Minibinder mutations against a DUF4911 domain-containing protein

The target was a DUF4911 domain-containing protein from Desulfovibrionaceae.

Target sequence: MARKRRPRPCPPPPAQSGRTYVQIKPSDIAMFRFLLEAEDNLALFTIADRFRGVLLLRYSPHQEREFREFMAGLGKEMDIVFLPDPAVSA

Starting binder sequence: MKRRKIKRIRRRFKRYAKKYDNSKEFRKFAKRFLKIVSKIFPDDDDDAIERLLKTIRNFLKQFDIQ

Computed backbone of the complex, before any changes:
Amino acid sequence: MARKRRPRPCPPPPAQSGRTYVQIKPSDIAMFRFLLEAEDNLALFTIADRFRGVLLLRYSPHQEREFREFMAGLGKEMDIVFLPDPAVSA
Amino acid sequence: MKRRKIKRIRRRFKRYAKKYDNSKEFRKFAKRFLKIVSKIFPDDDDDAIERLLKTIRNFLKQFDIQ
């Protein structure tokens, strides 16, 4: 089997994105997404566990302050639990 | 929070309200959103905040009249 010119695996993402897991009430997910989307690319929103309301948020390191301010302001109005970074090797 | 963000939030709320017009979930969302907006933006942007609050309140009025 001849090896073809293959590029290396996809390059890593740009400079390490900020990421955090949060748990909120599942009924608050729509509110969270709506408010986050209104912030114009402040963070990427991924549902990690819809049943428990666990979300993965990824943000640019350059926007960490804005992201933290957004989370702090919203945390006063809904229960947001910041989860430990699951830097867990299986 | 800047006046631009408040106007963006108001615009997105109007779009969501059109999309989920008769959803019970969105009605609960809008009630909660009204409360949150009132507390997150308490200060200098009274005009923009008042317009946002009025928009949400008018949307809820349509549901509650039912």

All structures and outcomes here were computed rather than measured, using models assessed at the binding interface.

The first mutant carried F29L, in the binder's second helix. The starting design, which served as the parent sequence, could not be placed reliably on the target, so F29 had no known partners. The mutant ranked worse. Its placement was also uncertain, leaving no contacts to explain why the smaller side chain fared less well.

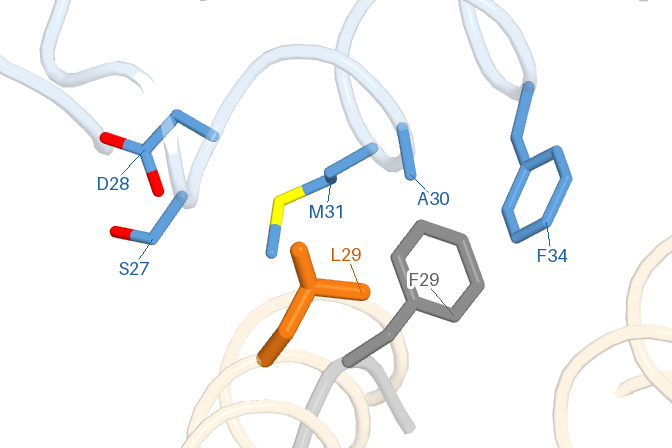
F29L near target S27, D28, A30, M31 and F34, with the old side chain in gray, the new one in orange and target residues in blue. Each close-up shows one of several predicted models, with close polar atoms joined by dashes; some don't hold up in repeat predictions, and the text doesn't count them.

I40S exchanged a hydrophobic residue of the second helix, again without assignable contacts, for a small polar one. Predicted binding was essentially unchanged. The model still found no dependable binding position, so this said little about what the site preferred.

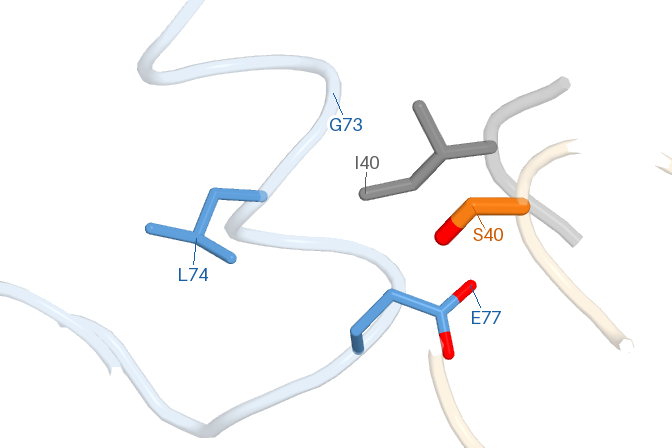
I40S with target G73, L74 and E77.

F29V replaced the same unplaced phenylalanine with a short, branched side chain. This mutant ranked worse than the parent sequence, and its docking remained unresolved. Both aliphatic replacements had now done worse, suggesting that the ring was useful, whether for the binder's own fold or for meeting the target.

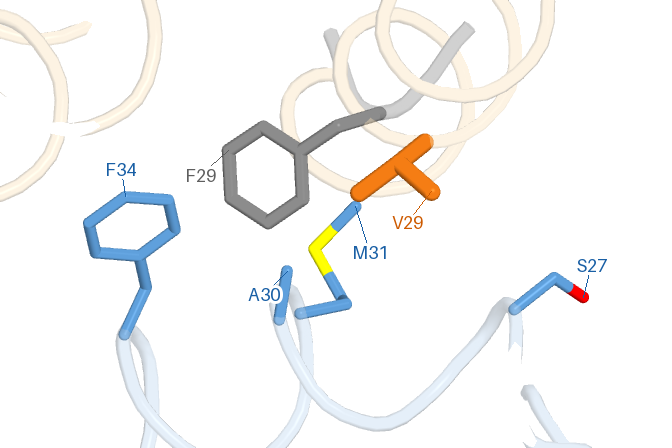
F29V beside target S27, A30, M31 and F34.

I9W and R12T in the first helix were combined with R32N in the second. None of the original residues had established partners. Predicted binding was reduced. The mutant added a bulky ring and removed two positive charges, but without a trustworthy complex the loss could not be traced to any one mutation.

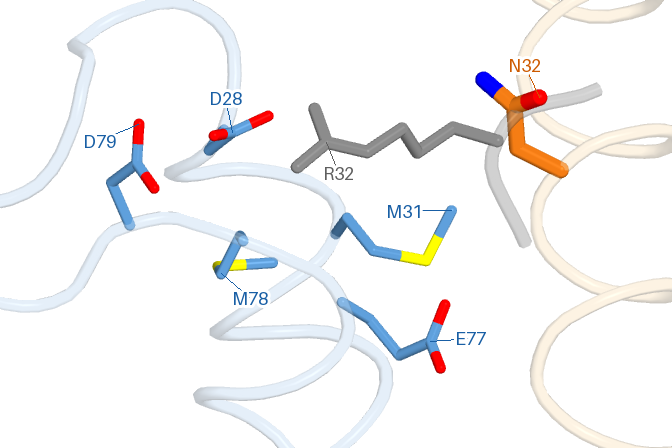
R32N with target D28, M31, E77, M78 and D79.

Another mutant joined Y16F in the first helix to R32P and I40A in the second, all at positions whose contacts were unknown. It ranked worse and gave no reliable complex. Proline tends to disrupt a helix, making R32P a plausible cause, though its effect was not isolated.

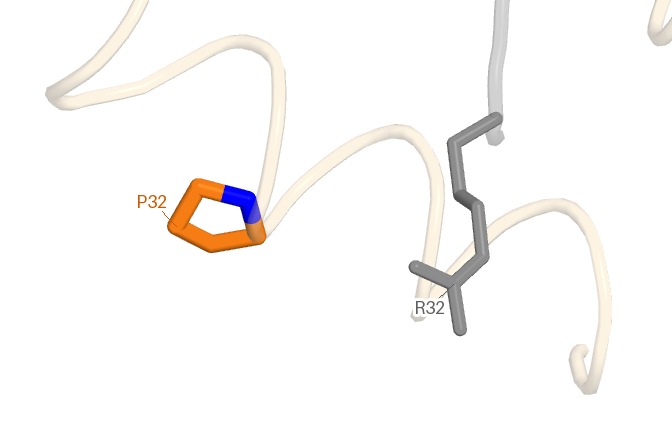
R32P, with the old binder laid onto the new pose and no target residue close enough to be drawn.

K39R swapped one positive residue for another in the second helix, where the lysine had no defined partner. The ranking stayed about the same. The charge was preserved and the binder's position remained uncertain, so the parent sequence was kept.

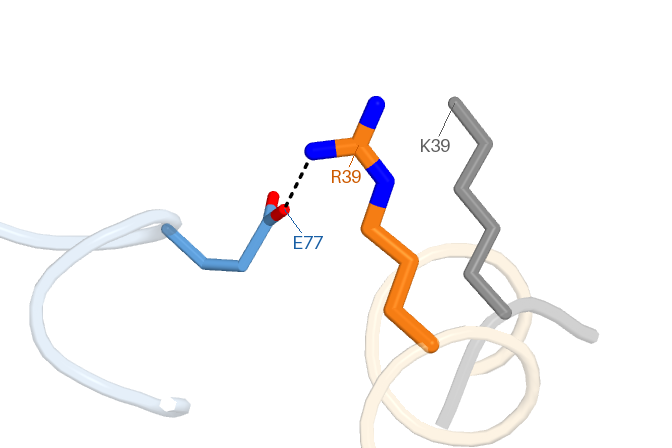
K39R near target E77, with the old binder laid onto the new pose.

F33L changed another second-helix phenylalanine whose contacts could not be assigned. Predicted binding was greatly improved, and the mutant became the parent sequence. The binder now docked convincingly, with L33 against target M31 and F34, hydrophobic residues on one face of a helix. Leucine probably fitted this patch where the larger, rigid ring had hindered a close approach.

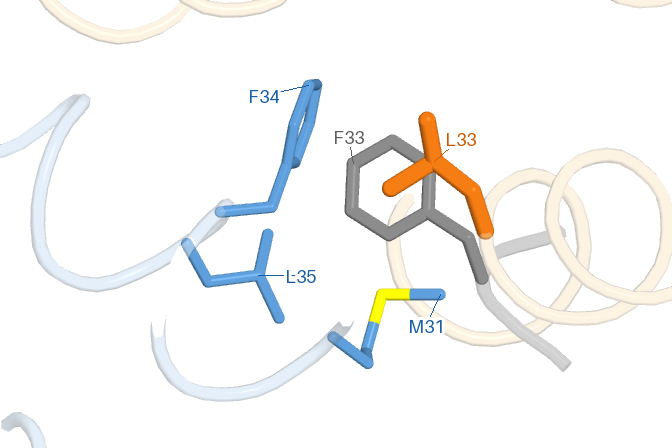
F33L with target M31, F34 and L35.

K5V, K39R and D46S were introduced together. Binder K5, in the first helix, had lain against target E39 and formed a salt bridge with it. Binder K39 had done the same with target E77, while D46, in a loop, had no consistent partner. The mutant ranked better, and all three mutations were carried forward. V5 gave up the salt bridge but touched target A38 as well as E39, R39 kept the interactions with E77, and S46 made no lasting contact. Nonpolar packing at A38 may have helped, but the gain belonged to the set as a whole.

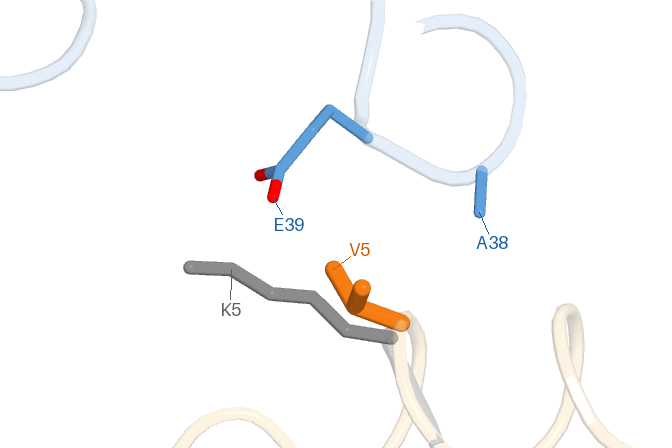
K5V beside target A38 and E39.

R4Y replaced a first-helix arginine that only grazed target D40. Predicted binding was about the same, and the mutation was not kept. Y4 found no stable partner, which suggested that this peripheral contact had contributed little in the parent sequence.

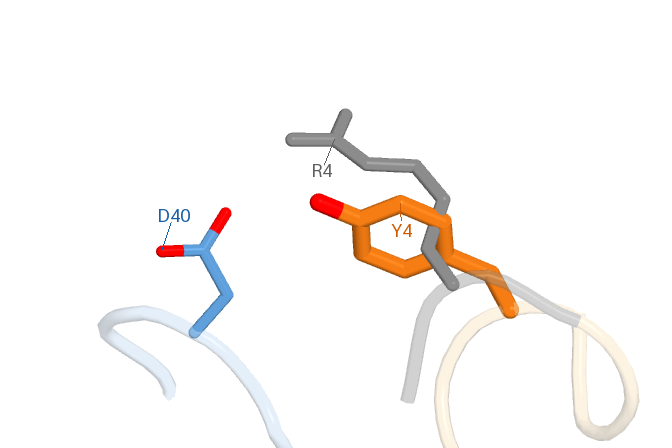
R4Y with target D40.

The next mutant combined I9L, R12H and R39K. Binder I9 had rested on target F34 and A38, R12 had touched F34 and paired with E37, and R39 had lain against and paired with E77. The mutant ranked about level with the parent sequence, which was retained. L9 kept its predecessor's contacts and reached target L35, while binder F29 picked up target A30. H12 and K39 still touched F34 and E77, respectively, but without salt bridges. Either those bridges mattered little or the extra packing offset their loss.

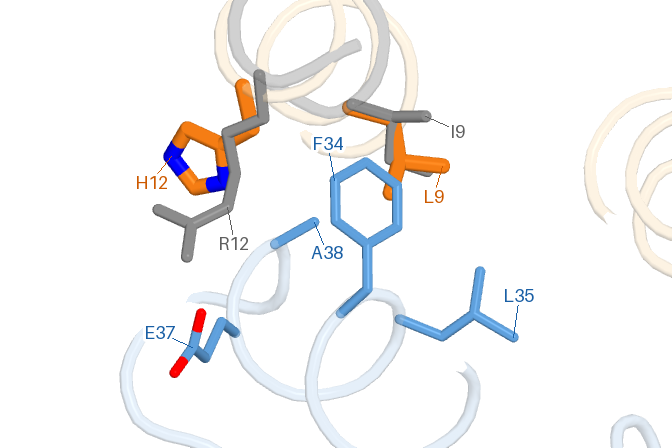
I9L and R12H with target F34, L35, E37 and A38.

K2E reversed the charge near the binder's N-terminus, where K2 had formed a salt bridge with target E39. Predicted binding was reduced. E2 held no steady contact with the target. Losing the bridge and bringing a negative charge toward the acidic loop containing E39 and D40 probably accounted for the decline.

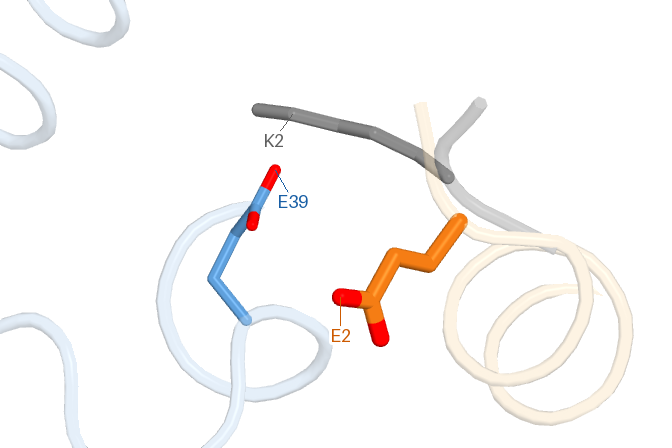
K2E near target E39.

R12A shortened the binder arginine that leaned on target F34 and formed a salt bridge with E37. Predicted binding was effectively unchanged, so the arginine stayed. A12 still touched F34, and binder R8 gained a hydrogen bond to the backbone of target E37. As with the histidine mutant, the salt bridge appeared dispensable, perhaps because other contacts compensated.

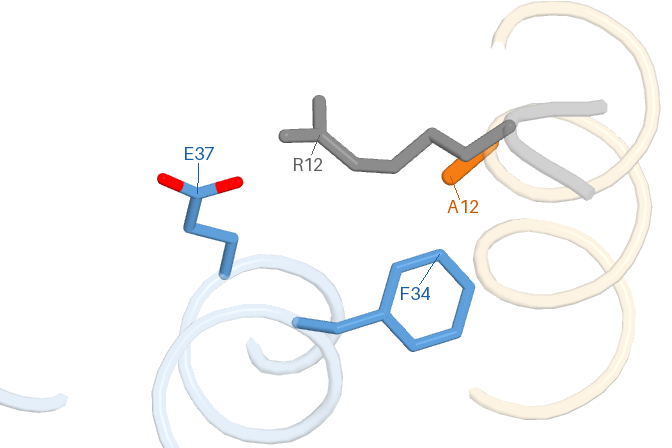
R12A with target F34 and E37.

I36H altered a second-helix isoleucine that sat against target M31 and E77. The mutant ranked far worse. H36 touched both residues and even added a hydrogen bond to E77, but binder R32 lost its hydrogen bond to the E77 backbone. The polar ring was probably a poor match for a site suited to a compact hydrophobic side chain, and it seemed to disturb its neighbor.

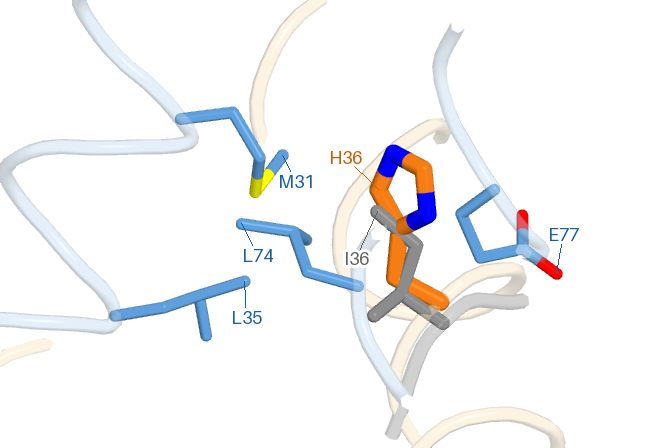
I36H among target M31, L35, L74 and E77.

V5Y, R32F and I36H were then tested together. Binder V5 had contacted target A38 and E39, and I36 had contacted M31 and E77. Binder R32 had formed a salt bridge with target D28, rested on M31 and hydrogen-bonded to the E77 backbone. Predicted binding was sharply reduced, and the binder could no longer be placed with confidence. Phenylalanine could not supply the polar interactions of R32, but I36H had been very damaging alone, so the roles of the other mutations remained unclear.

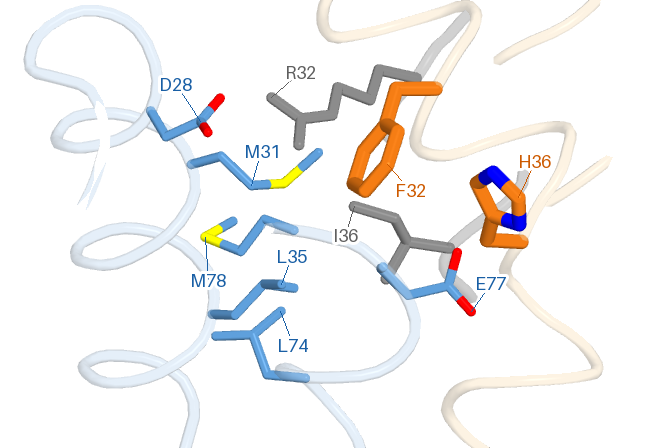
R32F and I36H with target D28, M31, L35, L74, E77 and M78.

I36W put a large aromatic side chain in place of the isoleucine that met target M31 and E77. It ranked far below the parent sequence. W36 touched target L35 and E77 but not M31. Binder R32 lost its M31 contact and its hydrogen bond to the E77 backbone, and R39 no longer lay against E77. New contacts from binder R12 to target A38 and binder I40 to target K76 did not make up for this. The bulk apparently shifted the interface, and together with the histidine result this suggested that rings fitted poorly here.

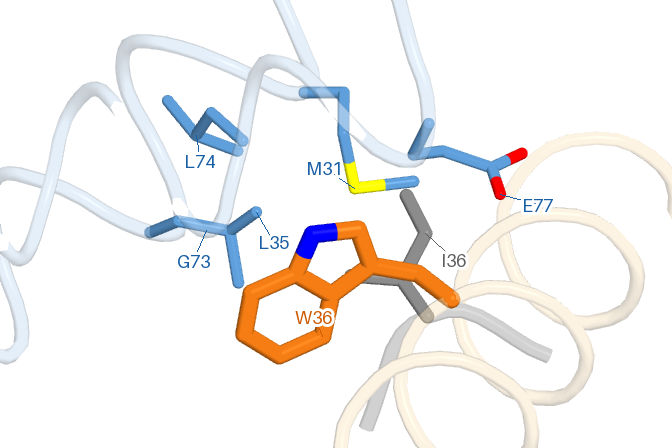
I36W among target M31, L35, G73, L74 and E77.

L33I substituted an isomer for the binder leucine lying on target M31 and F34. Predicted binding fell steeply. I33 kept both partners, while binder V5 lost target A38, and binder R8, R12 and F29 gained packing against target D40, E37 and A30, respectively. These changes did not readily explain so large a loss. Since phenylalanine had also done poorly, the site probably depended on leucine's shape, with its branch one carbon farther from the backbone than isoleucine's.

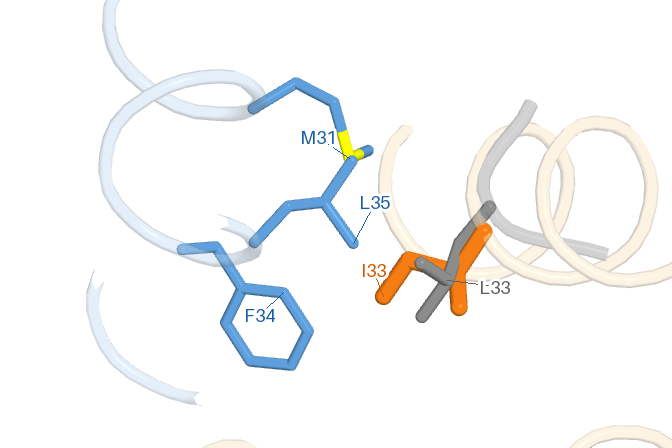
L33I with target M31, F34 and L35.

Y16I, F29L and R39N made up another mutant. Binder Y16 had touched target F34, F29 had covered M31 and F34, and R39 had rested on E77 and formed a salt bridge with it. The mutant ranked far worse, and the modelled complex became unreliable. Two rings and a charge had been removed at once, so the cause could not be assigned, although F29L had already lowered the ranking of the starting design.

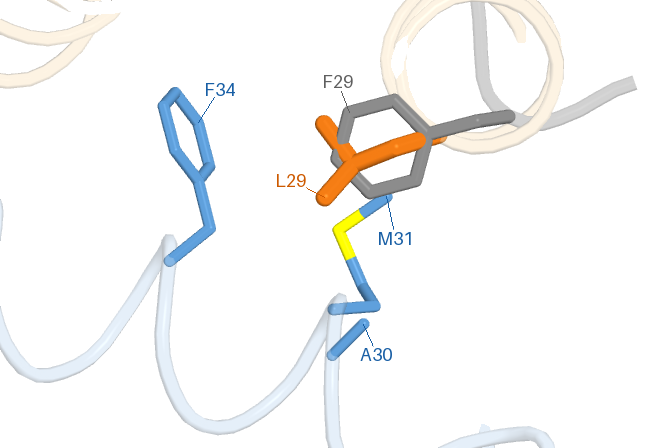
F29L beside target A30, M31 and F34.

Y16L replaced the first-helix tyrosine that lay against target F34. Predicted binding was improved, and the mutation was kept. L16 touched the same residue, so the contacts alone did not explain the gain. A smaller, wholly nonpolar side chain that favors helices may have sat more comfortably against the ring. The earlier phenylalanine and isoleucine replacements had come with other mutations and offered no clean comparison.

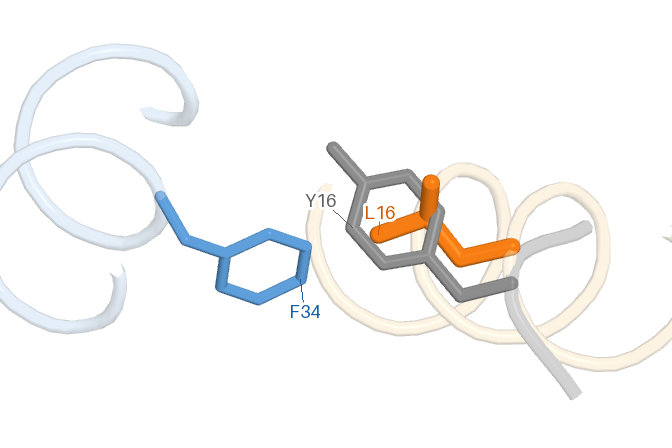
Y16L with target F34.

That mutant was the best design overall, carrying K5V, Y16L, F33L, K39R and D46S. It ranked far better than the starting design and had a confidently predicted interface.

Final binder sequence: MKRRVIKRIRRRFKRLAKKYDNSKEFRKFAKRLLKIVSRIFPDDDSDAIERLLKTIRNFLKQFDIQ

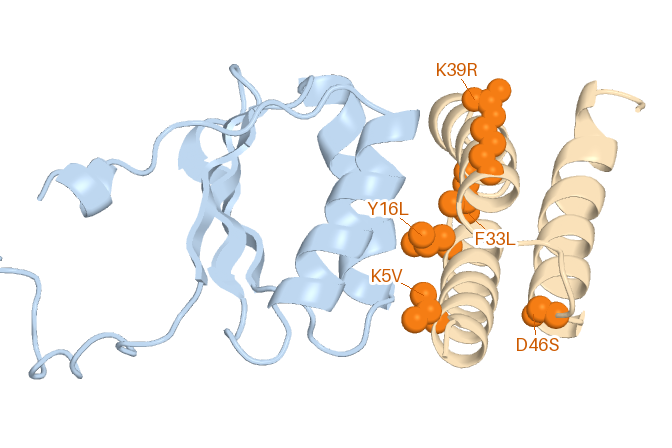
The whole final complex, with the target in pale blue, the binder in pale orange and side chains that differ from the start as orange spheres.

The predictions favored a binder whose first two helices covered the target's hydrophobic M31, F34 and A38 with closely fitting side chains. Binder L33 and F29 met both M31 and F34, I36 met M31 and E77, L16 met F34, and I9 met F34 and A38, with V5 also at A38. Leucine was strongly preferred at position 33 and isoleucine at 36. Leucine outranked tyrosine at 16, and phenylalanine looked best at 29, though the single-mutation evidence there came from uncertain models.

Around this patch, the predictions favored positive residues facing the target's acidic ones. In the final model, binder R32 paired with target D28 and hydrogen-bonded to the E77 backbone, R39 paired with E77, R12 with E37, and R4 and R8 with D40, while R8 also hydrogen-bonded to the backbone of target A38. Not every salt bridge seemed necessary, since positions 4 and 12 tolerated uncharged replacements. The changes to avoid were a negative charge at binder position 2, smaller aliphatic residues at 29, phenylalanine or isoleucine at 33, and histidine or tryptophan at 36. Near target M31 and F34, side-chain shape appeared to matter more for predicted binding than adding contacts did.